User: How can a nanobody hold a site that combines an acidic loop with strands bearing both charged and greasy side chains? The target is a PhzF family phenazine biosynthesis protein from Betaproteobacteria.

Target: MWIVAQLNDAASVLDLRPDFARLADLERRLGVTGLTVFGAREHGDDAAIEVRTFAPSCGVEEDPVCGSGNGSVAAFQWRRGLLPPGGTEYVAAQGRCVGRDGRVKISVDTNGTVSVGGSCVTSVEGSLTL

Starting nanobody: QVQLQESGGGLVQAGGSLTLSCAVSGLTFSSYNMGWFRQAPGKEREFVAAIASFGGRPYYTDSVKGRFTISRDNAKNTVFLQMNSLKPEDTAVYYCAARGFRPSGKLSDPERYDYWGQGTQVTVSS

Co-folded model of the target and the binder:
Amino acid sequence: MWIVAQLNDAASVLDLRPDFARLADLERRLGVTGLTVFGAREHGDDAAIEVRTFAPSCGVEEDPVCGSGNGSVAAFQWRRGLLPPGGTEYVAAQGRCVGRDGRVKISVDTNGTVSVGGSCVTSVEGSLTL
Amino acid sequence: QVQLQESGGGLVQAGGSLTLSCAVSGLTFSSYNMGWFRQAPGKEREFVAAIASFGGRPYYTDSVKGRFTISRDNAKNTVFLQMNSLKPEDTAVYYCAARGFRPSGKLSDPERYDYWGQGTQVTVSS
Repeated sequence: MWIVAQLNDAASVLDLRPDFARLADLERRLGVTGLTVFGAREHGDDAAIEVRTFAPSCGVEEDPVCGSGNGSVAAFQWRRGLLPPGGTEYVAAQGRCVGRDGRVKISVDTNGTVSVGGSCVTSVEGSLTL
Repeated sequence: QVQLQESGGGLVQAGGSLTLSCAVSGLTFSSYNMGWFRQAPGKEREFVAAIASFGGRPYYTDSVKGRFTISRDNAKNTVFLQMNSLKPEDTAVYYCAARGFRPSGKLSDPERYDYWGQGTQVTVSS
């Protein structure tokens, strides 16, 4: 079970720095797996939303790509009437802050049934000095 | 061997319409984002429209928004550009392009496209 929070935009999602000790305490107190946050990416991006998933109480500070987290975001969007016009199928980006270029394919049918699939590419950013 | 072949170009009077087609072979078409770019004489190639592989979400440059419609038919391995209310400034060679799911980034970025067609001429007379 995930707490789901919508932030203003993808930049807000990428800039978030959770206090993992406080978050873990909250997760244990509420009996939830963790927190998934999302925010809209710019129009014309290859993915519609940016997603980050945190489960410090389960020993995972940030999950690079979380299927159930993305499923919970889609369910949240469906219940809140937030899905984009003409699109019950979209791509979510996840994992940039932990070195992954994750892309998750999301489908929501007319009954609100969510399907999650995708691929992940590990990326390395930095310099090597020899 | 990946091939992208544009067709449907030609000469049309201002205010007229054309439909461009791009037949694609040698790749799993449904997995590719598709784009249309154009290049007028003496100018750099510019983005016109793109359509995402998953969900089919279209994107347009501002100057064509409301006049052009991009679409795809995955069963026919074809991407289309319906051009209405054509203006002389739309005169250009139009290129079809394909990019895979990776690398990620803006669909308008020509450097992200791996495969390009040879182009079709569109000429709009005033």

Reply: In the starting model, the nanobody's CDR2 and CDR3 meet the target's loop from Glu42 to Asp46 and its strands around Val91 and Arg103. All structures and binding outcomes here are computed, not measured. Nanobody numbering runs sequentially along the chain.

User: What happens with phenylalanine 54 to alanine and leucine 107 to histidine?

Reply: The modelled interface deteriorates, so the starting design stays. Phe54 in CDR2 lies against the target's Glu89, Tyr90, Val91, Lys105 and Ile106, while Leu107 in CDR3 rests on its Asp46. The candidate has no reliable placement, and the edits' effects cannot be separated.

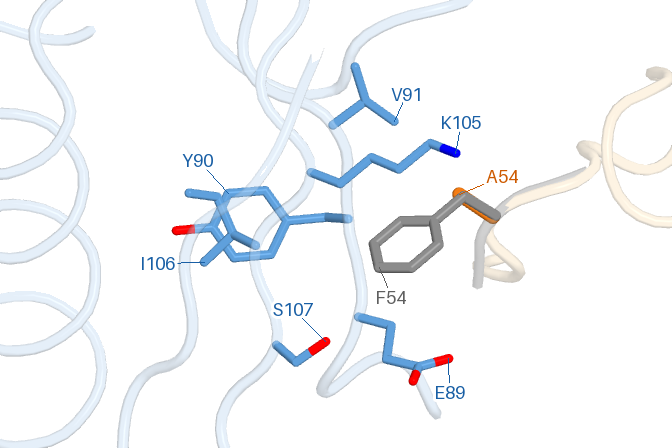
Phenylalanine 54 to alanine, overlaid on the earlier pose near target Glu89, Tyr90 and Val91, with the old side chain gray, the new orange and the target blue. Dashes in these pictures mark polar contacts in a single prediction; the discussion ignores those that don't recur across predictions.

User: And leucine 107 to histidine alone?

Reply: It also comes out behind in the prediction and is dropped. Besides touching Asp46, Leu107 makes a backbone hydrogen bond with target Gly44. Histidine has the same backbone, yet the pose becomes uncertain, suggesting that its polar ring fits this loop less well.

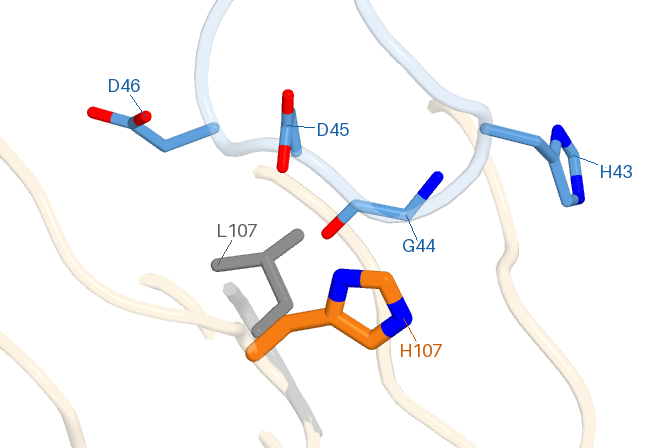
Leucine 107 to histidine, overlaid on the earlier pose near target Gly44 and Asp46.

User: What about arginine 57 to threonine, proline 103 to threonine and lysine 106 to arginine?

Reply: The modelled interface improves greatly, making this the best design so far. In CDR3, Arg106 keeps lysine's salt bridges to target Glu42 and Asp45, hydrogen-bonds to the His43 backbone and lies against Gly44. In CDR2, Thr57 and Pro58 gain backbone hydrogen bonds to His43, which Arg57 only grazed. Thr103 merely brushes target Asp46. A closer hold on the loop may explain the gain, though no single edit can take credit.

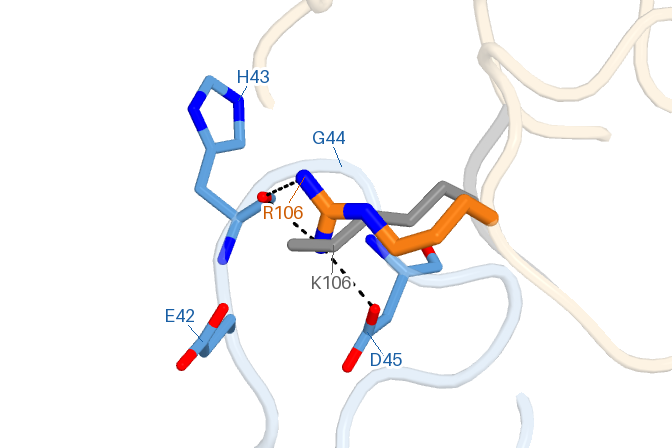
Lysine 106 to arginine beside target Glu42, His43, Gly44 and Asp45.

User: How does threonine 57 to lysine fare?

Reply: It comes out ahead in the prediction and is carried forward. Lys57 still rests on target His43 but loses threonine's backbone hydrogen bond. Target Lys105 regains contact with the nanobody's Phe54 while losing its Ser30 and Phe101. These exchanges do not clearly explain the gain.

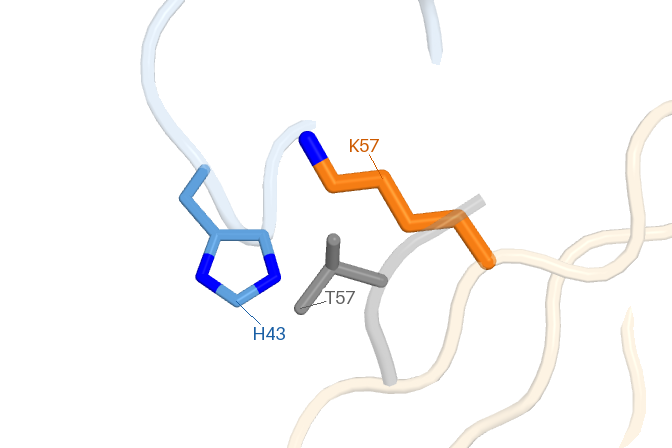
Threonine 57 to lysine beside target His43.

User: Suppose we add arginine 102 to threonine and aspartate 109 to asparagine?

Reply: The prediction is about level, so neither is kept. Either residue at 102 only skims target Arg103, and neither at 109 has a lasting contact. Both CDR3 positions seem peripheral.

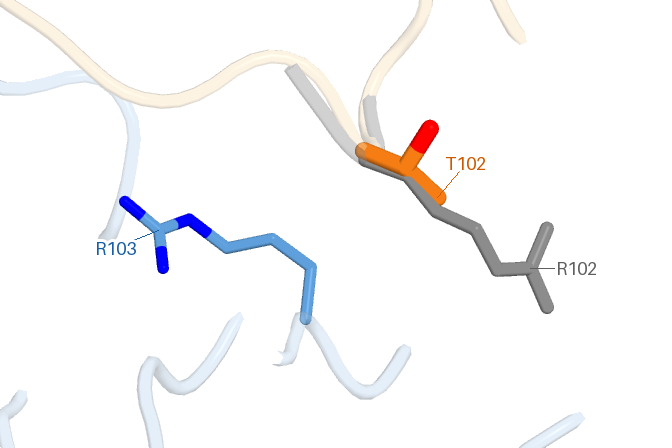
Arginine 102 to threonine beside target Arg103.

User: What does arginine 106 to lysine do?

Reply: The modelled interface deteriorates, and arginine stays. Lysine forms salt bridges with target Glu42 and Asp45, but lacks arginine's bond to the His43 backbone and its contact with Gly44. The nanobody's Pro58 also loses its bond to His43, and Leu107 its packing against Gly44. Charge alone appears insufficient: arginine's flat guanidinium group offers more hydrogen-bond donors.

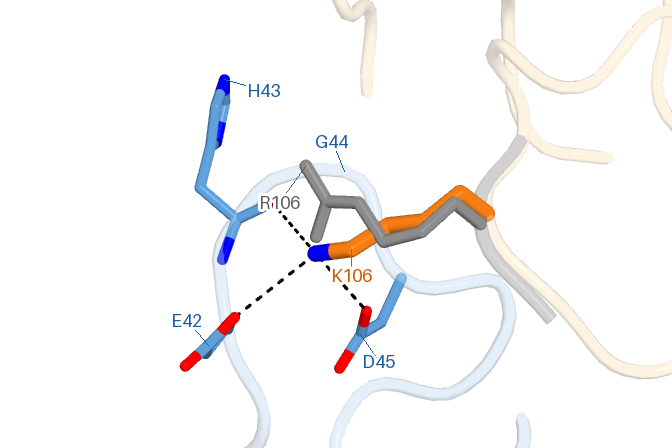
Arginine 106 to lysine beside target Glu42, His43, Gly44 and Asp45.

User: And lysine 57 to arginine with phenylalanine 101 to tyrosine?

Reply: The modelled interface is essentially unchanged, so the best design so far stands. Arg57 touches target Ala48 instead of His43. In CDR3, Tyr101 keeps phenylalanine's contact with target Val91 but not Arg103. Both edits preserve side-chain character, which may be why the pair is tolerated.

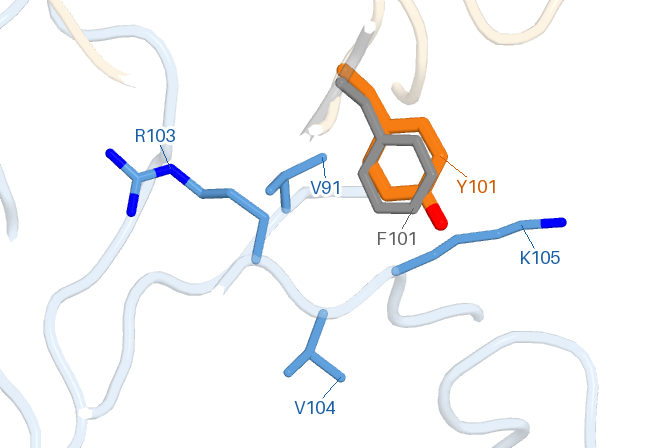
Phenylalanine 101 to tyrosine near target Val91 and Arg103.

User: What about serine 31 to asparagine with phenylalanine 101 to tryptophan?

Reply: This candidate comes out ahead in the prediction and becomes the best design so far. Phenylalanine covers target Val91 and Arg103, and tryptophan extends to Val104 and Lys105. A broad ring suits valines and the hydrocarbon stems of basic side chains. Position 31 in CDR1 has no persistent contact either way, so tryptophan is the likelier cause, though it is not tested alone.

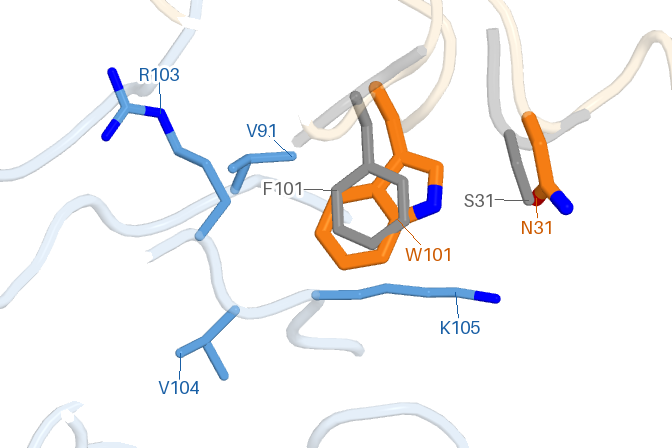
Serine 31 to asparagine and phenylalanine 101 to tryptophan, with target Val91, Arg103, Val104 and Lys105.

User: How about phenylalanine 54 to leucine, glycine 105 to arginine and arginine 106 to aspartate?

Reply: The modelled interface deteriorates sharply, and all are discarded. No dependable pose emerges. Aspartate would bring negative charge toward target Glu42 and Asp45, and Arg105 may crowd the spot where glycine's backbone bonds to target Asp46. Leucine also removes the ring lying on the strands.

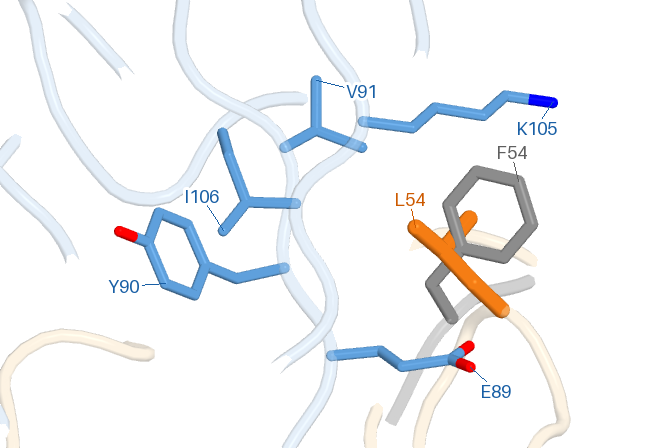
Phenylalanine 54 to leucine near target Glu89, Val91 and Lys105.

User: And phenylalanine 54 to leucine, arginine 106 to leucine and leucine 107 to threonine?

Reply: That falls far behind in the prediction and is set aside. Its placement is unresolved. Leu106 cannot form arginine's salt bridges, while the smaller residues at 54 and 107 may cover less of target Val91 and Asp46, respectively. Any of these could contribute.

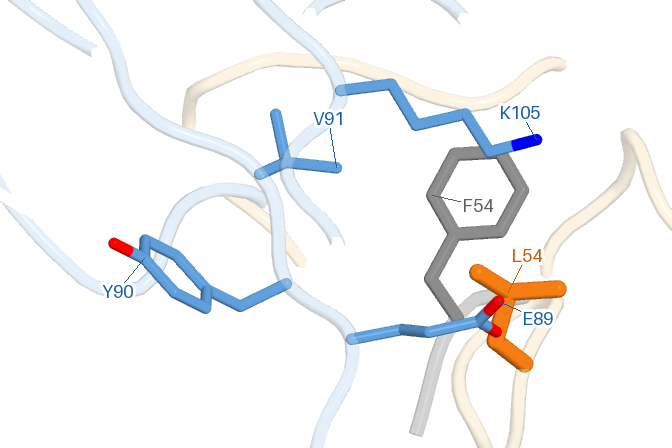
Phenylalanine 54 to leucine, overlaid on the earlier pose near target Glu89, Val91 and Lys105.

User: What follows from phenylalanine 54 to tyrosine and tyrosine 59 to leucine?

Reply: The modelled interface deteriorates, so neither is adopted. Tyr54 keeps target Glu89 and Val91 but trades Lys105 for Tyr90. In CDR2, Leu59 touches target His43 and Gly44 as tyrosine does, and Lys57 gains a backbone bond to His43. Such similar contacts leave the decline largely unexplained.

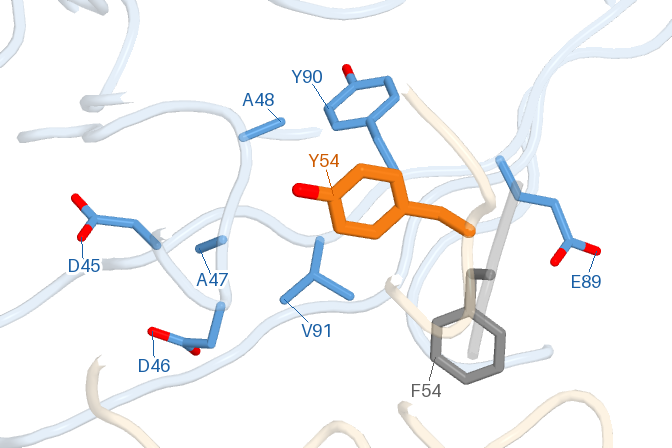
Phenylalanine 54 to tyrosine near target Glu89, Tyr90 and Val91.

User: What about arginine 99 to tyrosine with arginine 106 to leucine?

Reply: The candidate comes out far behind in the prediction and is not kept. The model cannot settle on a pose. Arg99 in CDR3 only grazes target Asp46, so losing Arg106's bonds is the more obvious suspect, although both edits remove positive charge near the acidic loop.

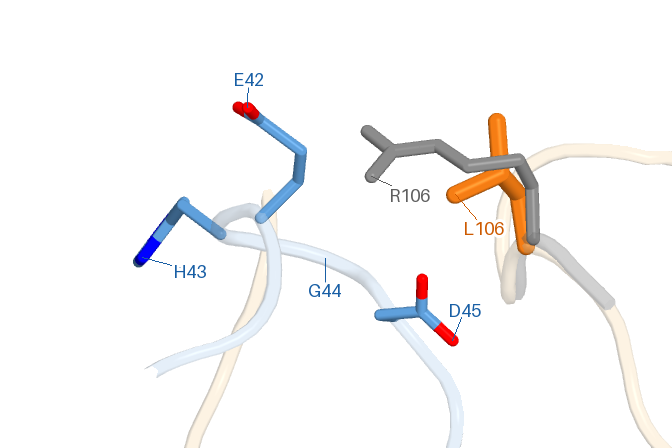
Arginine 106 to leucine near target Glu42, His43, Gly44 and Asp45.

User: And tyrosine 59 to isoleucine with arginine 99 to glycine?

Reply: Here the modelled interface deteriorates greatly, leaving the best design so far in place. The pose is again unreliable. Isoleucine may fit target His43 and Gly44 less well than a flat ring, and Gly99 could loosen CDR3 as well as removing a charge.

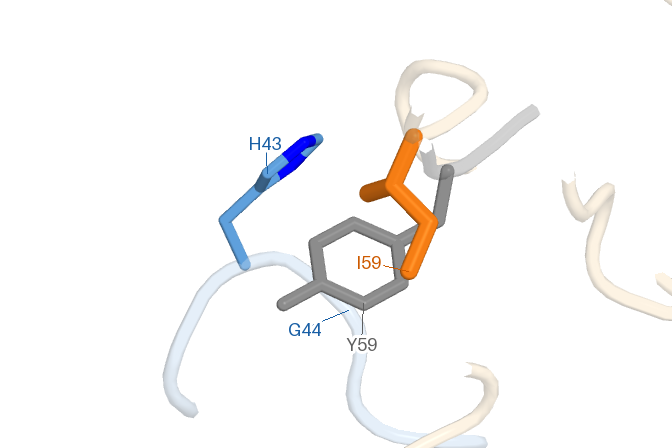
Tyrosine 59 to isoleucine near target His43 and Gly44.

User: How do phenylalanine 54 to tryptophan and glycine 105 to histidine fare?

Reply: They come out far behind in the prediction and are dropped. Trp54 keeps target Val91 but leaves Glu89 and Lys105 for Ala48, Tyr90 and a hydrogen bond to the Asp46 backbone. His105 still bonds to Asp46 but loses glycine's backbone-to-backbone pairing. The extra bulk may disturb a close fit.

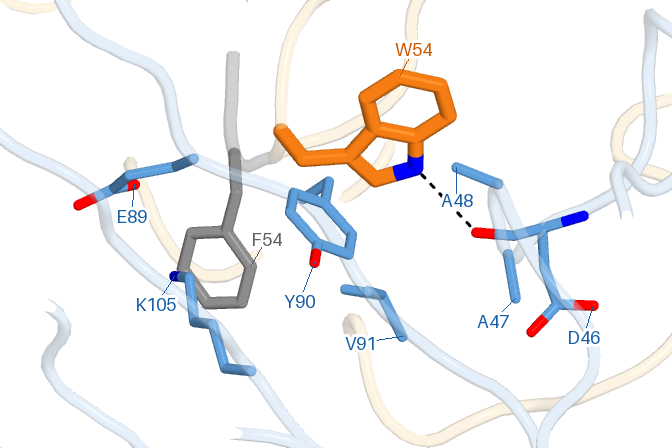
Phenylalanine 54 to tryptophan near target Asp46, Ala48, Tyr90 and Val91.

User: What about glycine 105 to glutamate with arginine 106 to serine?

Reply: The modelled interface deteriorates steeply, and neither edit survives. No trustworthy pose is found. Glutamate would sit beside target Asp46, inviting repulsion, while serine is too short and uncharged to replace arginine's salt bridges.

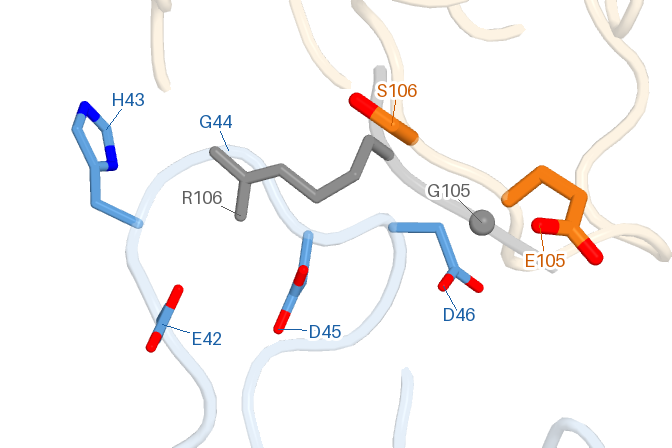
Arginine 106 to serine and glycine 105 to glutamate, overlaid on the earlier pose near target Glu42, Asp45 and Asp46.

User: Which design is best overall, and what does this target want?

Reply: The best carries Asn31, Lys57, Trp101, Thr103 and Arg106. It comes out far ahead of the start in the prediction, with a confidently modelled interface.

Final nanobody: QVQLQESGGGLVQAGGSLTLSCAVSGLTFSNYNMGWFRQAPGKEREFVAAIASFGGKPYYTDSVKGRFTISRDNAKNTVFLQMNSLKPEDTAVYYCAARGWRTSGRLSDPERYDYWGQGTQVTVSS

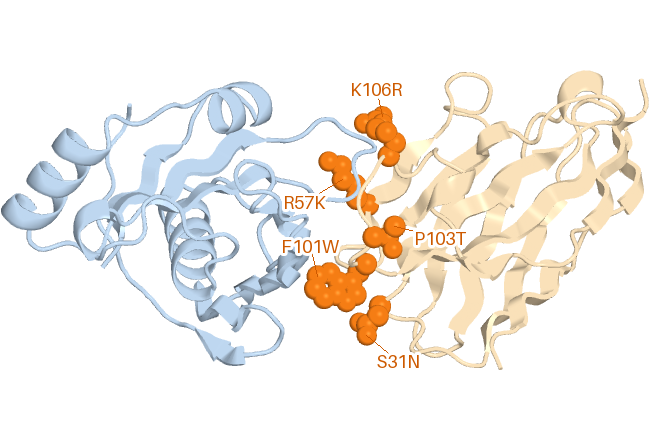
The whole final complex, with the target pale blue, the nanobody pale orange and side chains that differ from the start as orange spheres.

Against the target's acidic loop, the predictions favor arginine at 106 for salt bridges and a bond to the target backbone, flanked by compact Gly105 and hydrophobic Leu107, whose backbones pair with the loop. The nanobody's Lys57, Pro58 and Tyr59 gather around target His43. Against the strands, they favor aromatic rings: phenylalanine at 54 and probably tryptophan at 101, both touching target Val91 and Lys105.

They disfavor lysine at 106 and histidine at 107. From combined edits only, they also caution against acidic or neutral residues at 106, side chains at 105, and replacing Phe54, Tyr59 or Arg99.